# A minibinder for an Immunity protein 40 domain from Chitinophaga

The target, an Immunity protein 40 domain-containing protein from Chitinophaga (possibly one domain of it): MKLVGFIKELDNYDWASPLCNELGEESNAEELVNNIISYLEKGKLILGWMGYFVDLRTQDPIAPHAFLTDGVWVWPSYYLYYLKMYPQYKLDNSFINYLREKNFVIGEILNEDAILNEFIEKLKN

The starting binder, 78 residues long: QRAKVSEEGDKLKIEYKDLTTYFYIDDGYLIRENGNGIFEIFYFKDDVGYTVKIKEEYLSIRFFDDEDSLEVRFFIEN

Predicted starting complex, target first:
């Protein structure tokens, strides 16, 4: 299981990165971002915490506290929002290469329970 | 620190660690509400049922109608 899109201010784990470190100098191509967002919207809900995430600048509610998967990667429900809101949001090259290899098509999710258990262990440590 | 599951009118109420989440149907949409965080999380075409399972590390709620289902899992720290 691989992780993408975790922002430290929203998910305070050692493996999460502060938002300011995730902003680059150049804007992402709009078509690429739209393809990523469309893919992420089709993720399967696996786990969450009670409550909701906010826009860090406005404190407006933006997404329920939730984590989604495609069977290989896990991302937080707010990842789509920050990708859209911050055109200079750095893209994870490993994740993007993976999506390109799949032509941005989410496949059947086999082993959902395995991903859930692995992610729970990650959260506990 | 146990999750509490109850019904309050037409809403399913979940309480854990001073947080409260409501689930209810509004025009077919399954609504998840926590204070100011109000989200349409799924659409059900027909009458919606649910089941609740308490696992060691998460609470599981499965919502369903004749055609579709959605499972919501809340992490429970031990």
């Amino acid at each position: 299981m691989k992780l993408v899109g975790f922002i430290k201010e929203l998910d305070n784990y050692d493996w999460a990165s502060p938002l300011c470190n995730e902003l680059g100098e150049e804007s992402n191509a709009e078509e690429l971002v739209n393809n990523i967002i469309s893919y992420l919207e089709k993720g399967k809900l696996i786990l969450g915490w009670m409550g909701y995430f906010v826009d860090l600048r406005t404190q407006d509610p933006i997404a329920p506290h939730a984590f989604l998967t495609d069977g290989v990667w896990v991302w937080p429900s707010y990842y789509l929002y920050y990708l859209k809101m911050y055109p200079q949001y750095k893209l994870d090259n490993s994740f993007i290469n993976y999506l390109r290899e799949k032509n941005f098509v989410i496949g059947e999710i086999l082993n959902e329970d395995a991903i859930l258990n692995e992610f729970i262990e990650k959260l506990k440590n | 620190q146990r999750a509490k599951v109850s019904e309050e009118g037409d809403k399913l109420k979940i309480e854990y660690k001073d947080l409260t989440t409501y689930f209810y149907i509004d025009d077919g949409y399954l609504i998840r509400e926590n204070g100011n965080g109000i989200f349409e999380i799924f659409y059900f075409k027909d009458d919606v049922g649910y089941t609740v399972k308490i696992k060691e590390e998460y609470l599981s709620i499965r919502f369903f109608d004749d055609e579709d289902s959605l499972e919501v899992r809340f992490f429970i720290e031990n």

The site on the target comprised a strand from L45 to G48, the adjoining W49, M50 and G51, a patch formed by Y52 and P61 to H65, and a helical face running from E112 to K124. The binder met it mainly with β-strands, one of which, strand 8, paired with the backbone of target G48.

All structures and binding effects described here were computed, and none was measured. Each round altered the working design, meaning the best binder up to that point.

## The sheet facing the target's loops

Round 1 combined G37S and F39V in binder strand 5, and the pair was expected to weaken binding greatly. G37 had only grazed target Y52 and P61, whereas F39 had rested against Y52 and the stretch from P61 to P64. The variant could not be placed reliably on the target. Valine may have been too small to cover that patch, or serine may have crowded the space left by glycine. Both changes were dropped.

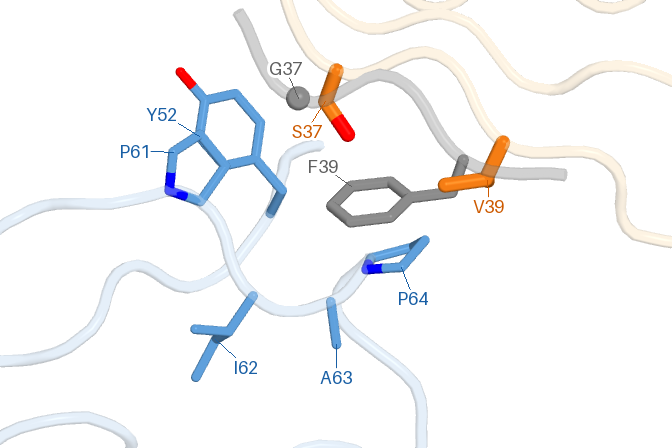
F39V and G37S beside target Y52 and P61 to P64, with old side chains gray, new ones orange and target residues blue. Here and below, any dashes link polar atoms that lie close in one sampled model; the description keeps to bonds found in a majority of the models.

Once T21V was made in strand 3 in round 2, the binder was predicted to grip the target more tightly than the working design. Threonine had just brushed target M50 and G51. Valine settled against M50, and binder Y16 also came into contact with it. Exchanging a hydroxyl for a methyl group at nearly constant size probably gave the methionine a more suitable, nonpolar neighbor. T21V was carried forward.

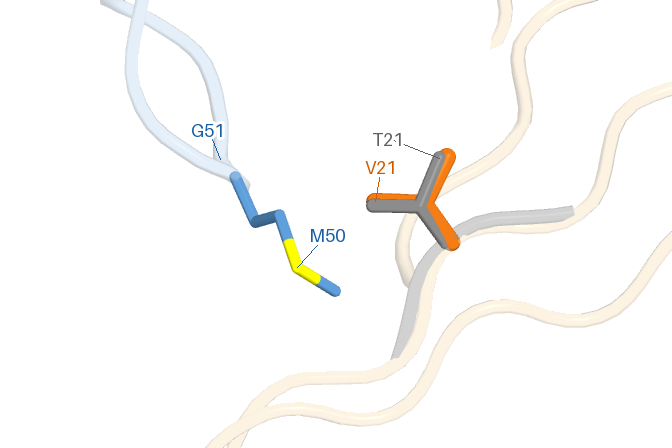
T21V near target M50 and G51.

For R32Q in strand 4, tried in round 3, the predicted change in binding was a large decrease. The arginine had made hydrogen bonds to the backbone of target W49, G51 and H65 while leaning on P64. With glutamine, no dependable complex emerged. Arginine's length and its fan of hydrogen-bond donors probably let it bridge carbonyl groups that a shorter amide could not span. R32 was kept.

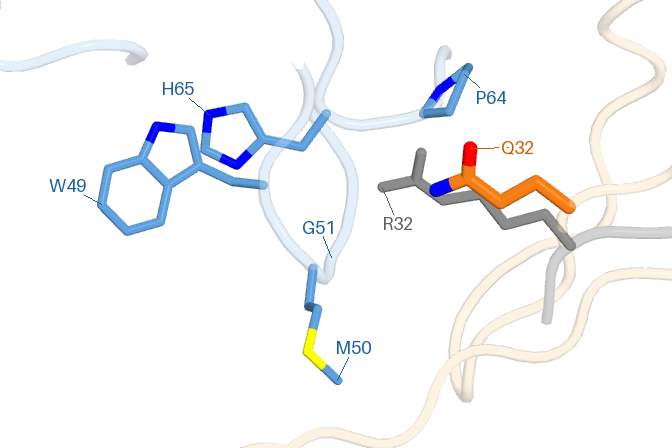
R32Q among target W49, M50, G51, P64 and H65.

In round 4, the binder bearing L19Y in strand 3 and F74K in strand 8 was modelled as engaging the target far less tightly than the working design. Binder L19 had touched target M50, and F74 had lain against both W49 and M50. The variant's position was uncertain. Putting a charge in place of a ring beside these nonpolar residues was a plausible cause, though the bulkier tyrosine could have contributed. Neither change was retained.

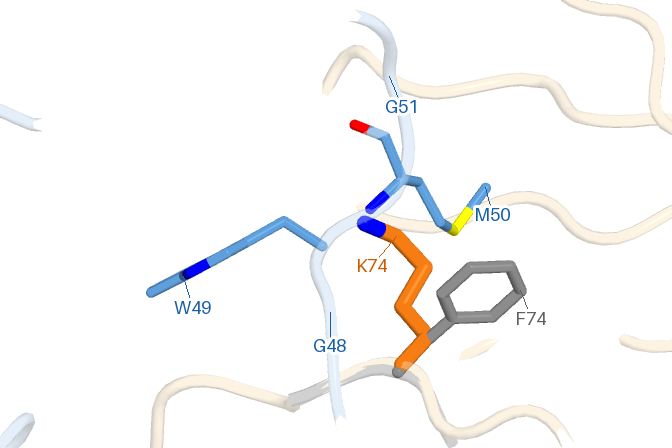
F74K beside target G48 to G51, with the variant laid onto the earlier design's pose.

Round 5 paired R32M with F39M, which probably left the binder holding the target far less tightly, according to the prediction. No trustworthy arrangement was found. Methionine could not donate the hydrogen bonds that R32 had made to the target backbone, and it lacked the flat face that F39 had offered to target Y52 and P61 to P64. The loss of arginine might have sufficed, as in round 3, so little was learned about position 39. The pair was discarded.

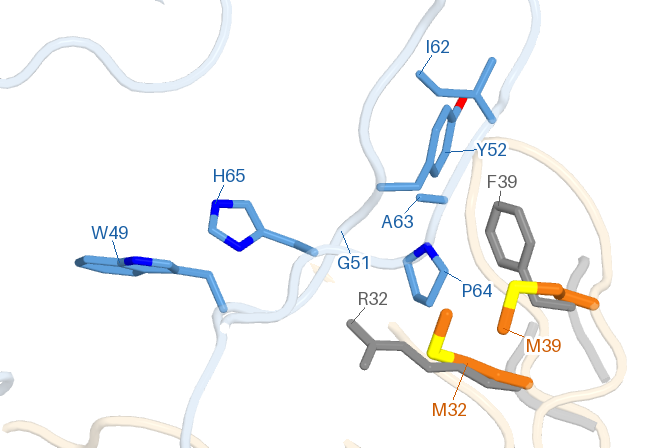
F39M and R32M near target W49, G51, Y52 and I62 to H65, with the variant laid onto the earlier design's pose.

## The paired strand and its flanks

When L70M and V72G were applied to strand 8 in round 6, the computed hold on the target weakened sharply. Binder V72 had sat against target L45, which L70 only skimmed, and the variant had no well-defined binding position. Glycine removed a nonpolar side chain and tends to destabilize β-strands, so it may have loosened the paired strand, although its effect was not separated from that of L70M. The working design stayed as it was.

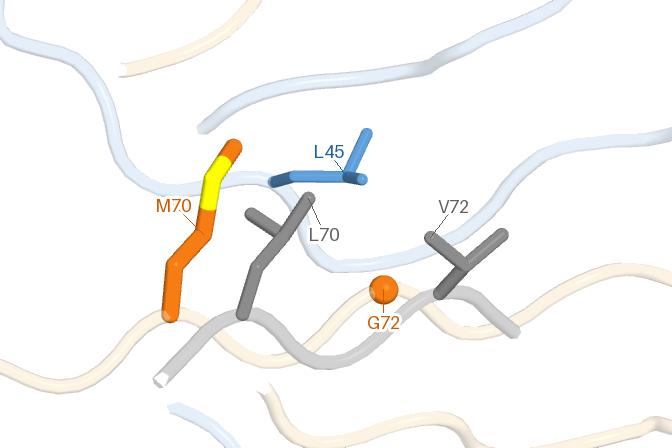
L70M and V72G beside target L45.

In round 7, F75Y in strand 8 was expected to leave binding about as it was. Like phenylalanine, tyrosine nestled against target L47, W49, I120 and L123 and kept the main-chain hydrogen bond with G48. The ring apparently did the work, and the added hydroxyl was accommodated without finding a partner on the target. The change was not adopted in this round.

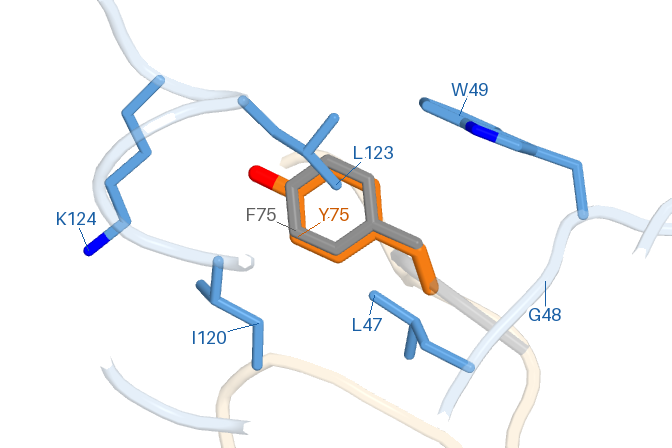
F75Y among target L47, G48, W49, I120, L123 and K124.

Once L19K was made in strand 3 in round 8, the binder was predicted to grip the target about as tightly as the working design. Lysine preserved leucine's contact with target M50, presumably through its hydrocarbon stem, and added a hydrogen bond to the M50 backbone. Elsewhere, binder E71 no longer lay close to the like-charged target E112. These seemingly favorable shifts brought no clear gain, for reasons the contacts did not reveal, and L19 remained.

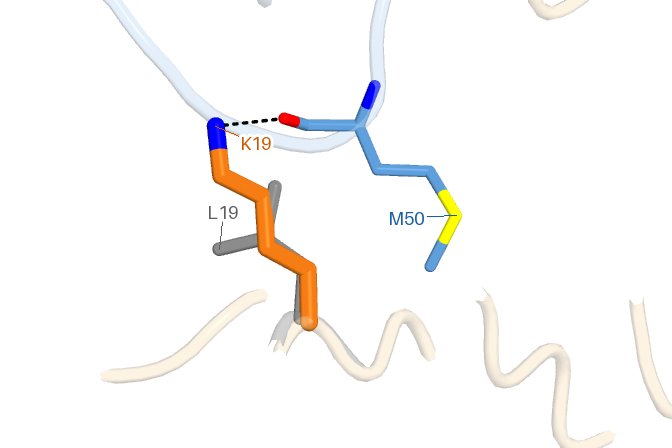
L19K next to target M50.

For E71D with R73E, both made in strand 8 in round 9, the predicted change in binding was a decrease. Binder R73 had formed a salt bridge with target E112, hydrogen bonds with the backbone of I46 and G48, and nonpolar contacts with I46, L47 and L116. E71 had merely been near E112. The variant took up a different pose in which neither new residue touched the target steadily. Reversing the charge opposite E112 was the likelier cause, but it was not tested alone. Both changes were set aside.

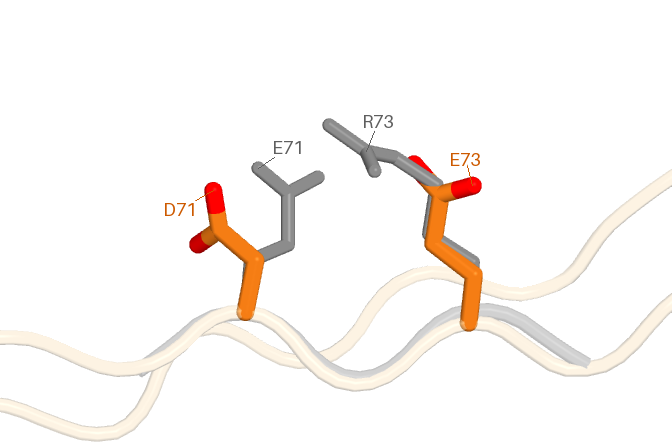
R73E and E71D, with the old binder laid onto the new pose and no target residue near enough to be drawn.

## The W49 loop and the helical face

In round 10, the binder bearing R32H in strand 4 and E77Q in a loop near its C-terminus was modelled as engaging the target far less tightly than the working design. It could not be positioned with any certainty. E77 had lain against target W49, a contact that the similarly sized glutamine might have kept. Histidine, like the earlier replacements for R32, probably could not bridge the backbone of target W49, G51 and H65. Neither change went forward.

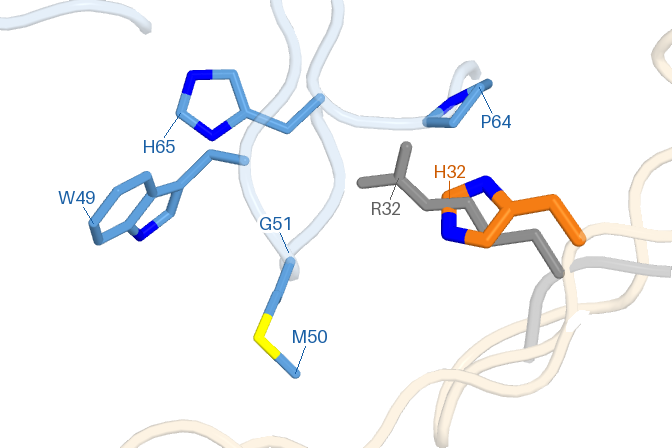
R32H among target W49, M50, G51, P64 and H65.

Round 11 combined R32Q with the loop change E57L, and the predicted result was probably a much weaker binder. No reliable complex was obtained. Binder E57 had touched target I120 and formed a salt bridge with K124, while lying near the like-charged E121. Leucine gave up both the attraction and the repulsion, but R32Q alone had already produced a loss of this kind, which masked any effect at position 57. The pair was rejected.

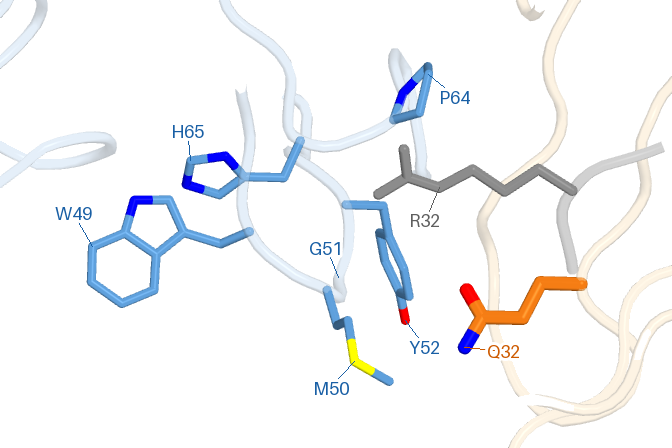
R32Q near target W49 to Y52, P64 and H65, with the variant laid onto the earlier design's pose.

When F74I was applied to strand 8 in round 12, the computed hold on the target weakened. Isoleucine still reached target M50 but lost W49. Binder R32 also lost its hydrogen bond to target H65, and V72 parted from target L45. A new contact between binder Y58 and target L47, and the easing of E71 away from target E112, did not compensate. Nonpolar character alone thus seemed insufficient where phenylalanine's broad ring had covered both W49 and M50. F74 stayed.

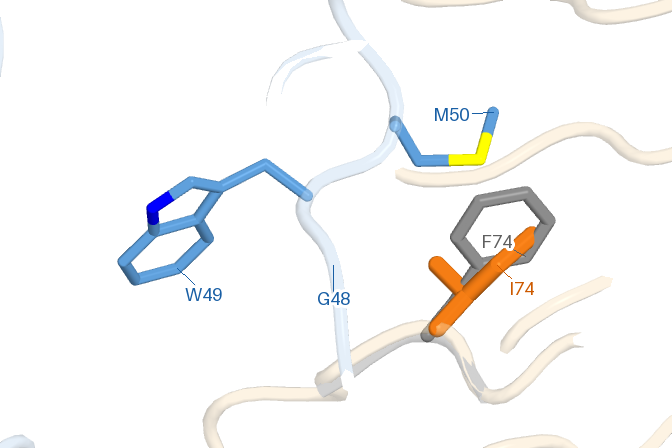
F74I beside target G48, W49 and M50.

Round 13 introduced R73T and F74Y in strand 8, which together were expected to weaken binding greatly. The variant found no convincing place on the target. Threonine could not replace the salt bridge from R73 to target E112 and was probably too short to reach L116, while tyrosine added a polar group near W49 and M50. Either could have mattered, and neither was kept.

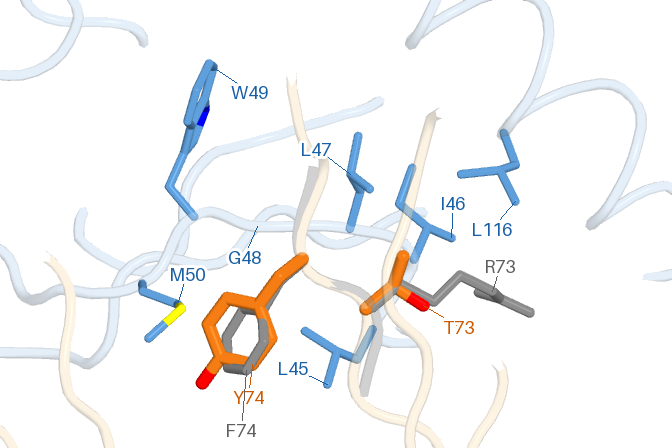
R73T and F74Y near target L45 to M50 and L116, with the variant laid onto the earlier design's pose.

Once E57R in the loop and F75R in strand 8 were made in round 14, the binder was predicted to grip the target far more loosely than the working design. Its position was again unresolved. One arginine replaced the acidic partner of target K124 with a like charge, and the other put a charge where a ring had fitted among target L47, W49, I120 and L123. Both looked chemically unsuitable, though their shares were unknown, and both were dropped.

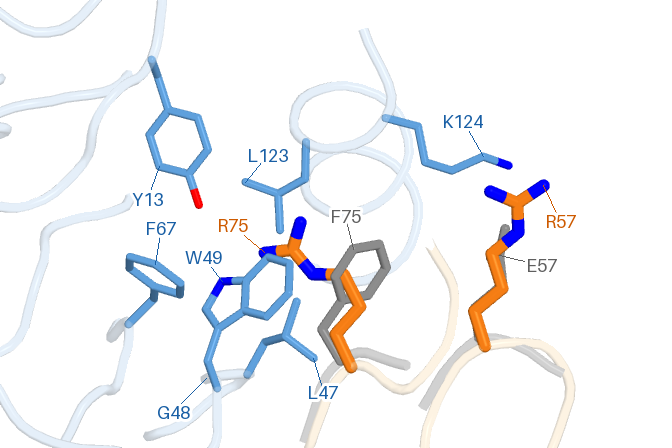
F75R and E57R near target Y13, L47 to W49, F67, L123 and K124, with the variant laid onto the earlier design's pose.

For N34I in strand 4 with Y58E in strand 7, tried in round 15, the predicted change in binding was a large decrease. Binder N34 had hydrogen-bonded to the backbone of target G51 and touched Y52, while Y58 had covered target L116 and I120. No credible complex was modelled. Isoleucine's side chain could not supply that hydrogen bond, and glutamate presented a charge to a nonpolar surface, so either mismatch might explain the loss. The working design was unchanged.

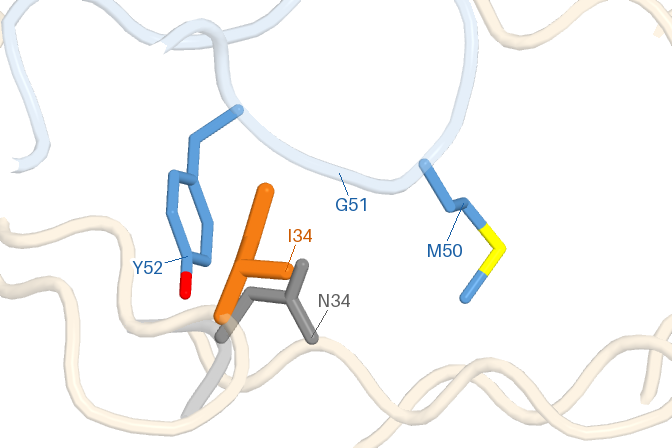
N34I beside target M50, G51 and Y52, with the variant laid onto the earlier design's pose.

## Around M50 and K124

In round 16, the binder bearing A3M in its N-terminal loop and L19K in strand 3 was modelled as engaging the target more tightly than the working design. Alanine had made no lasting contact, whereas methionine just reached target M50. K19 again lay against M50 and hydrogen-bonded to its backbone. Since L19K alone had made little difference, the gain pointed to A3M or to the combination, although so light a touch hardly explained it. Both changes were carried forward.

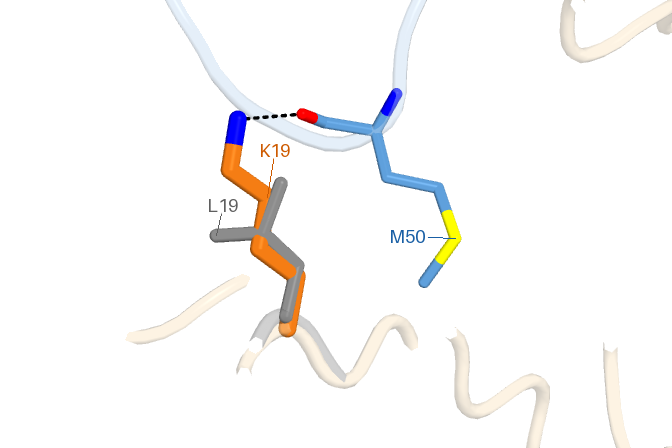
L19K beside target M50.

Round 17 tried I14V in strand 2, which in the prediction probably left the binder holding the target about as tightly as before. Valine maintained isoleucine's contact with target M50, suggesting that the extra carbon added little there. I14 was retained.

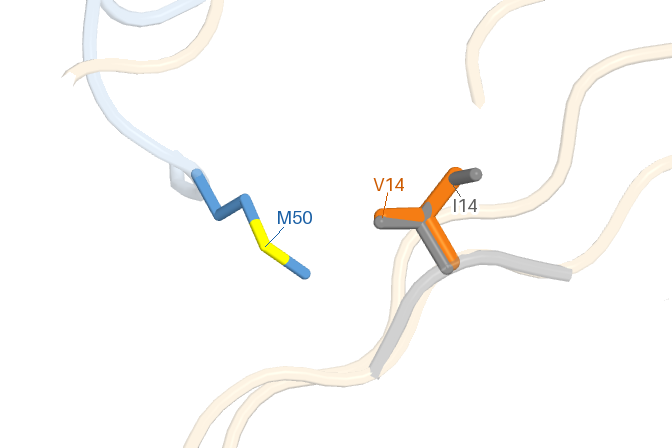
I14V next to target M50.

When E57D in the loop and F75Y in strand 8 were applied in round 18, the computed hold on the target strengthened. Aspartate kept the contact with target I120 and the salt bridge with K124, but no longer sat close to E121. Y75 reproduced phenylalanine's contacts with target L47, G48, W49, I120 and L123. F75Y had been neutral in an earlier working design, so relief of repulsion by the shorter acid was a reasonable explanation, though E57D was never tried alone. Both changes were adopted.

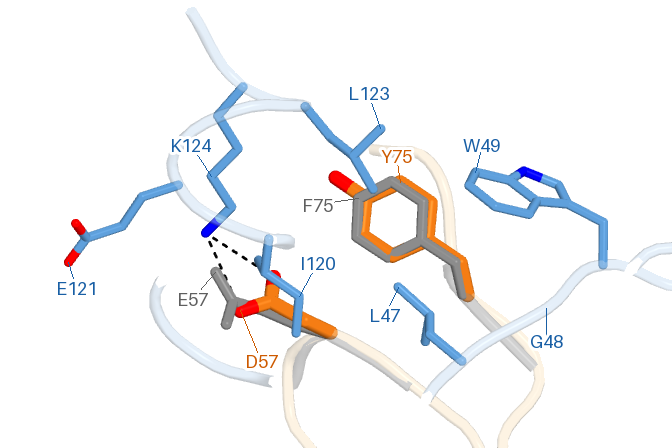
E57D and F75Y among target L47 to W49, I120, E121, L123 and K124.

## What the target wants from a binder

The best design overall carried A3M, L19K, T21V, E57D and F75Y. It was predicted to bind far better than the starting binder, through a confidently modelled interface.

Its sequence: QRMKVSEEGDKLKIEYKDKTVYFYIDDGYLIRENGNGIFEIFYFKDDVGYTVKIKEDYLSIRFFDDEDSLEVRFYIEN

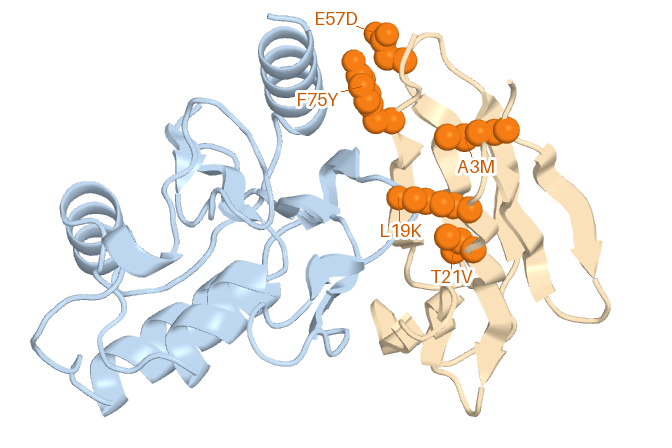
The final complex, with the target pale blue, the binder pale orange and the side chains that differ from the start shown as orange spheres.

The predictions favored arginine at binder position 32, donating hydrogen bonds to the target backbone at W49 and G51. Every variant that replaced it fared far worse. They also favored a paired strand 8, with phenylalanine at 74 over target W49 and M50 and either phenylalanine or tyrosine at 75 among target L47, W49, I120 and L123.

Around target M50, they favored nonpolar cover from the binder: valine at 21, isoleucine or valine at 14, tyrosine at 16, and lysine at 19 together with methionine at 3. Opposite target K124, they favored an acid at 57, with aspartate in the best design. Binder R73 facing target E112, along with N34, F39, Y58 and V72, also appeared worth preserving, though each was altered only alongside another change.

The predictions argued against replacing R32 or shrinking F74. Less directly, they discouraged glycine in the paired strand, charges on the nonpolar patches, and like charges opposite target E112 or K124.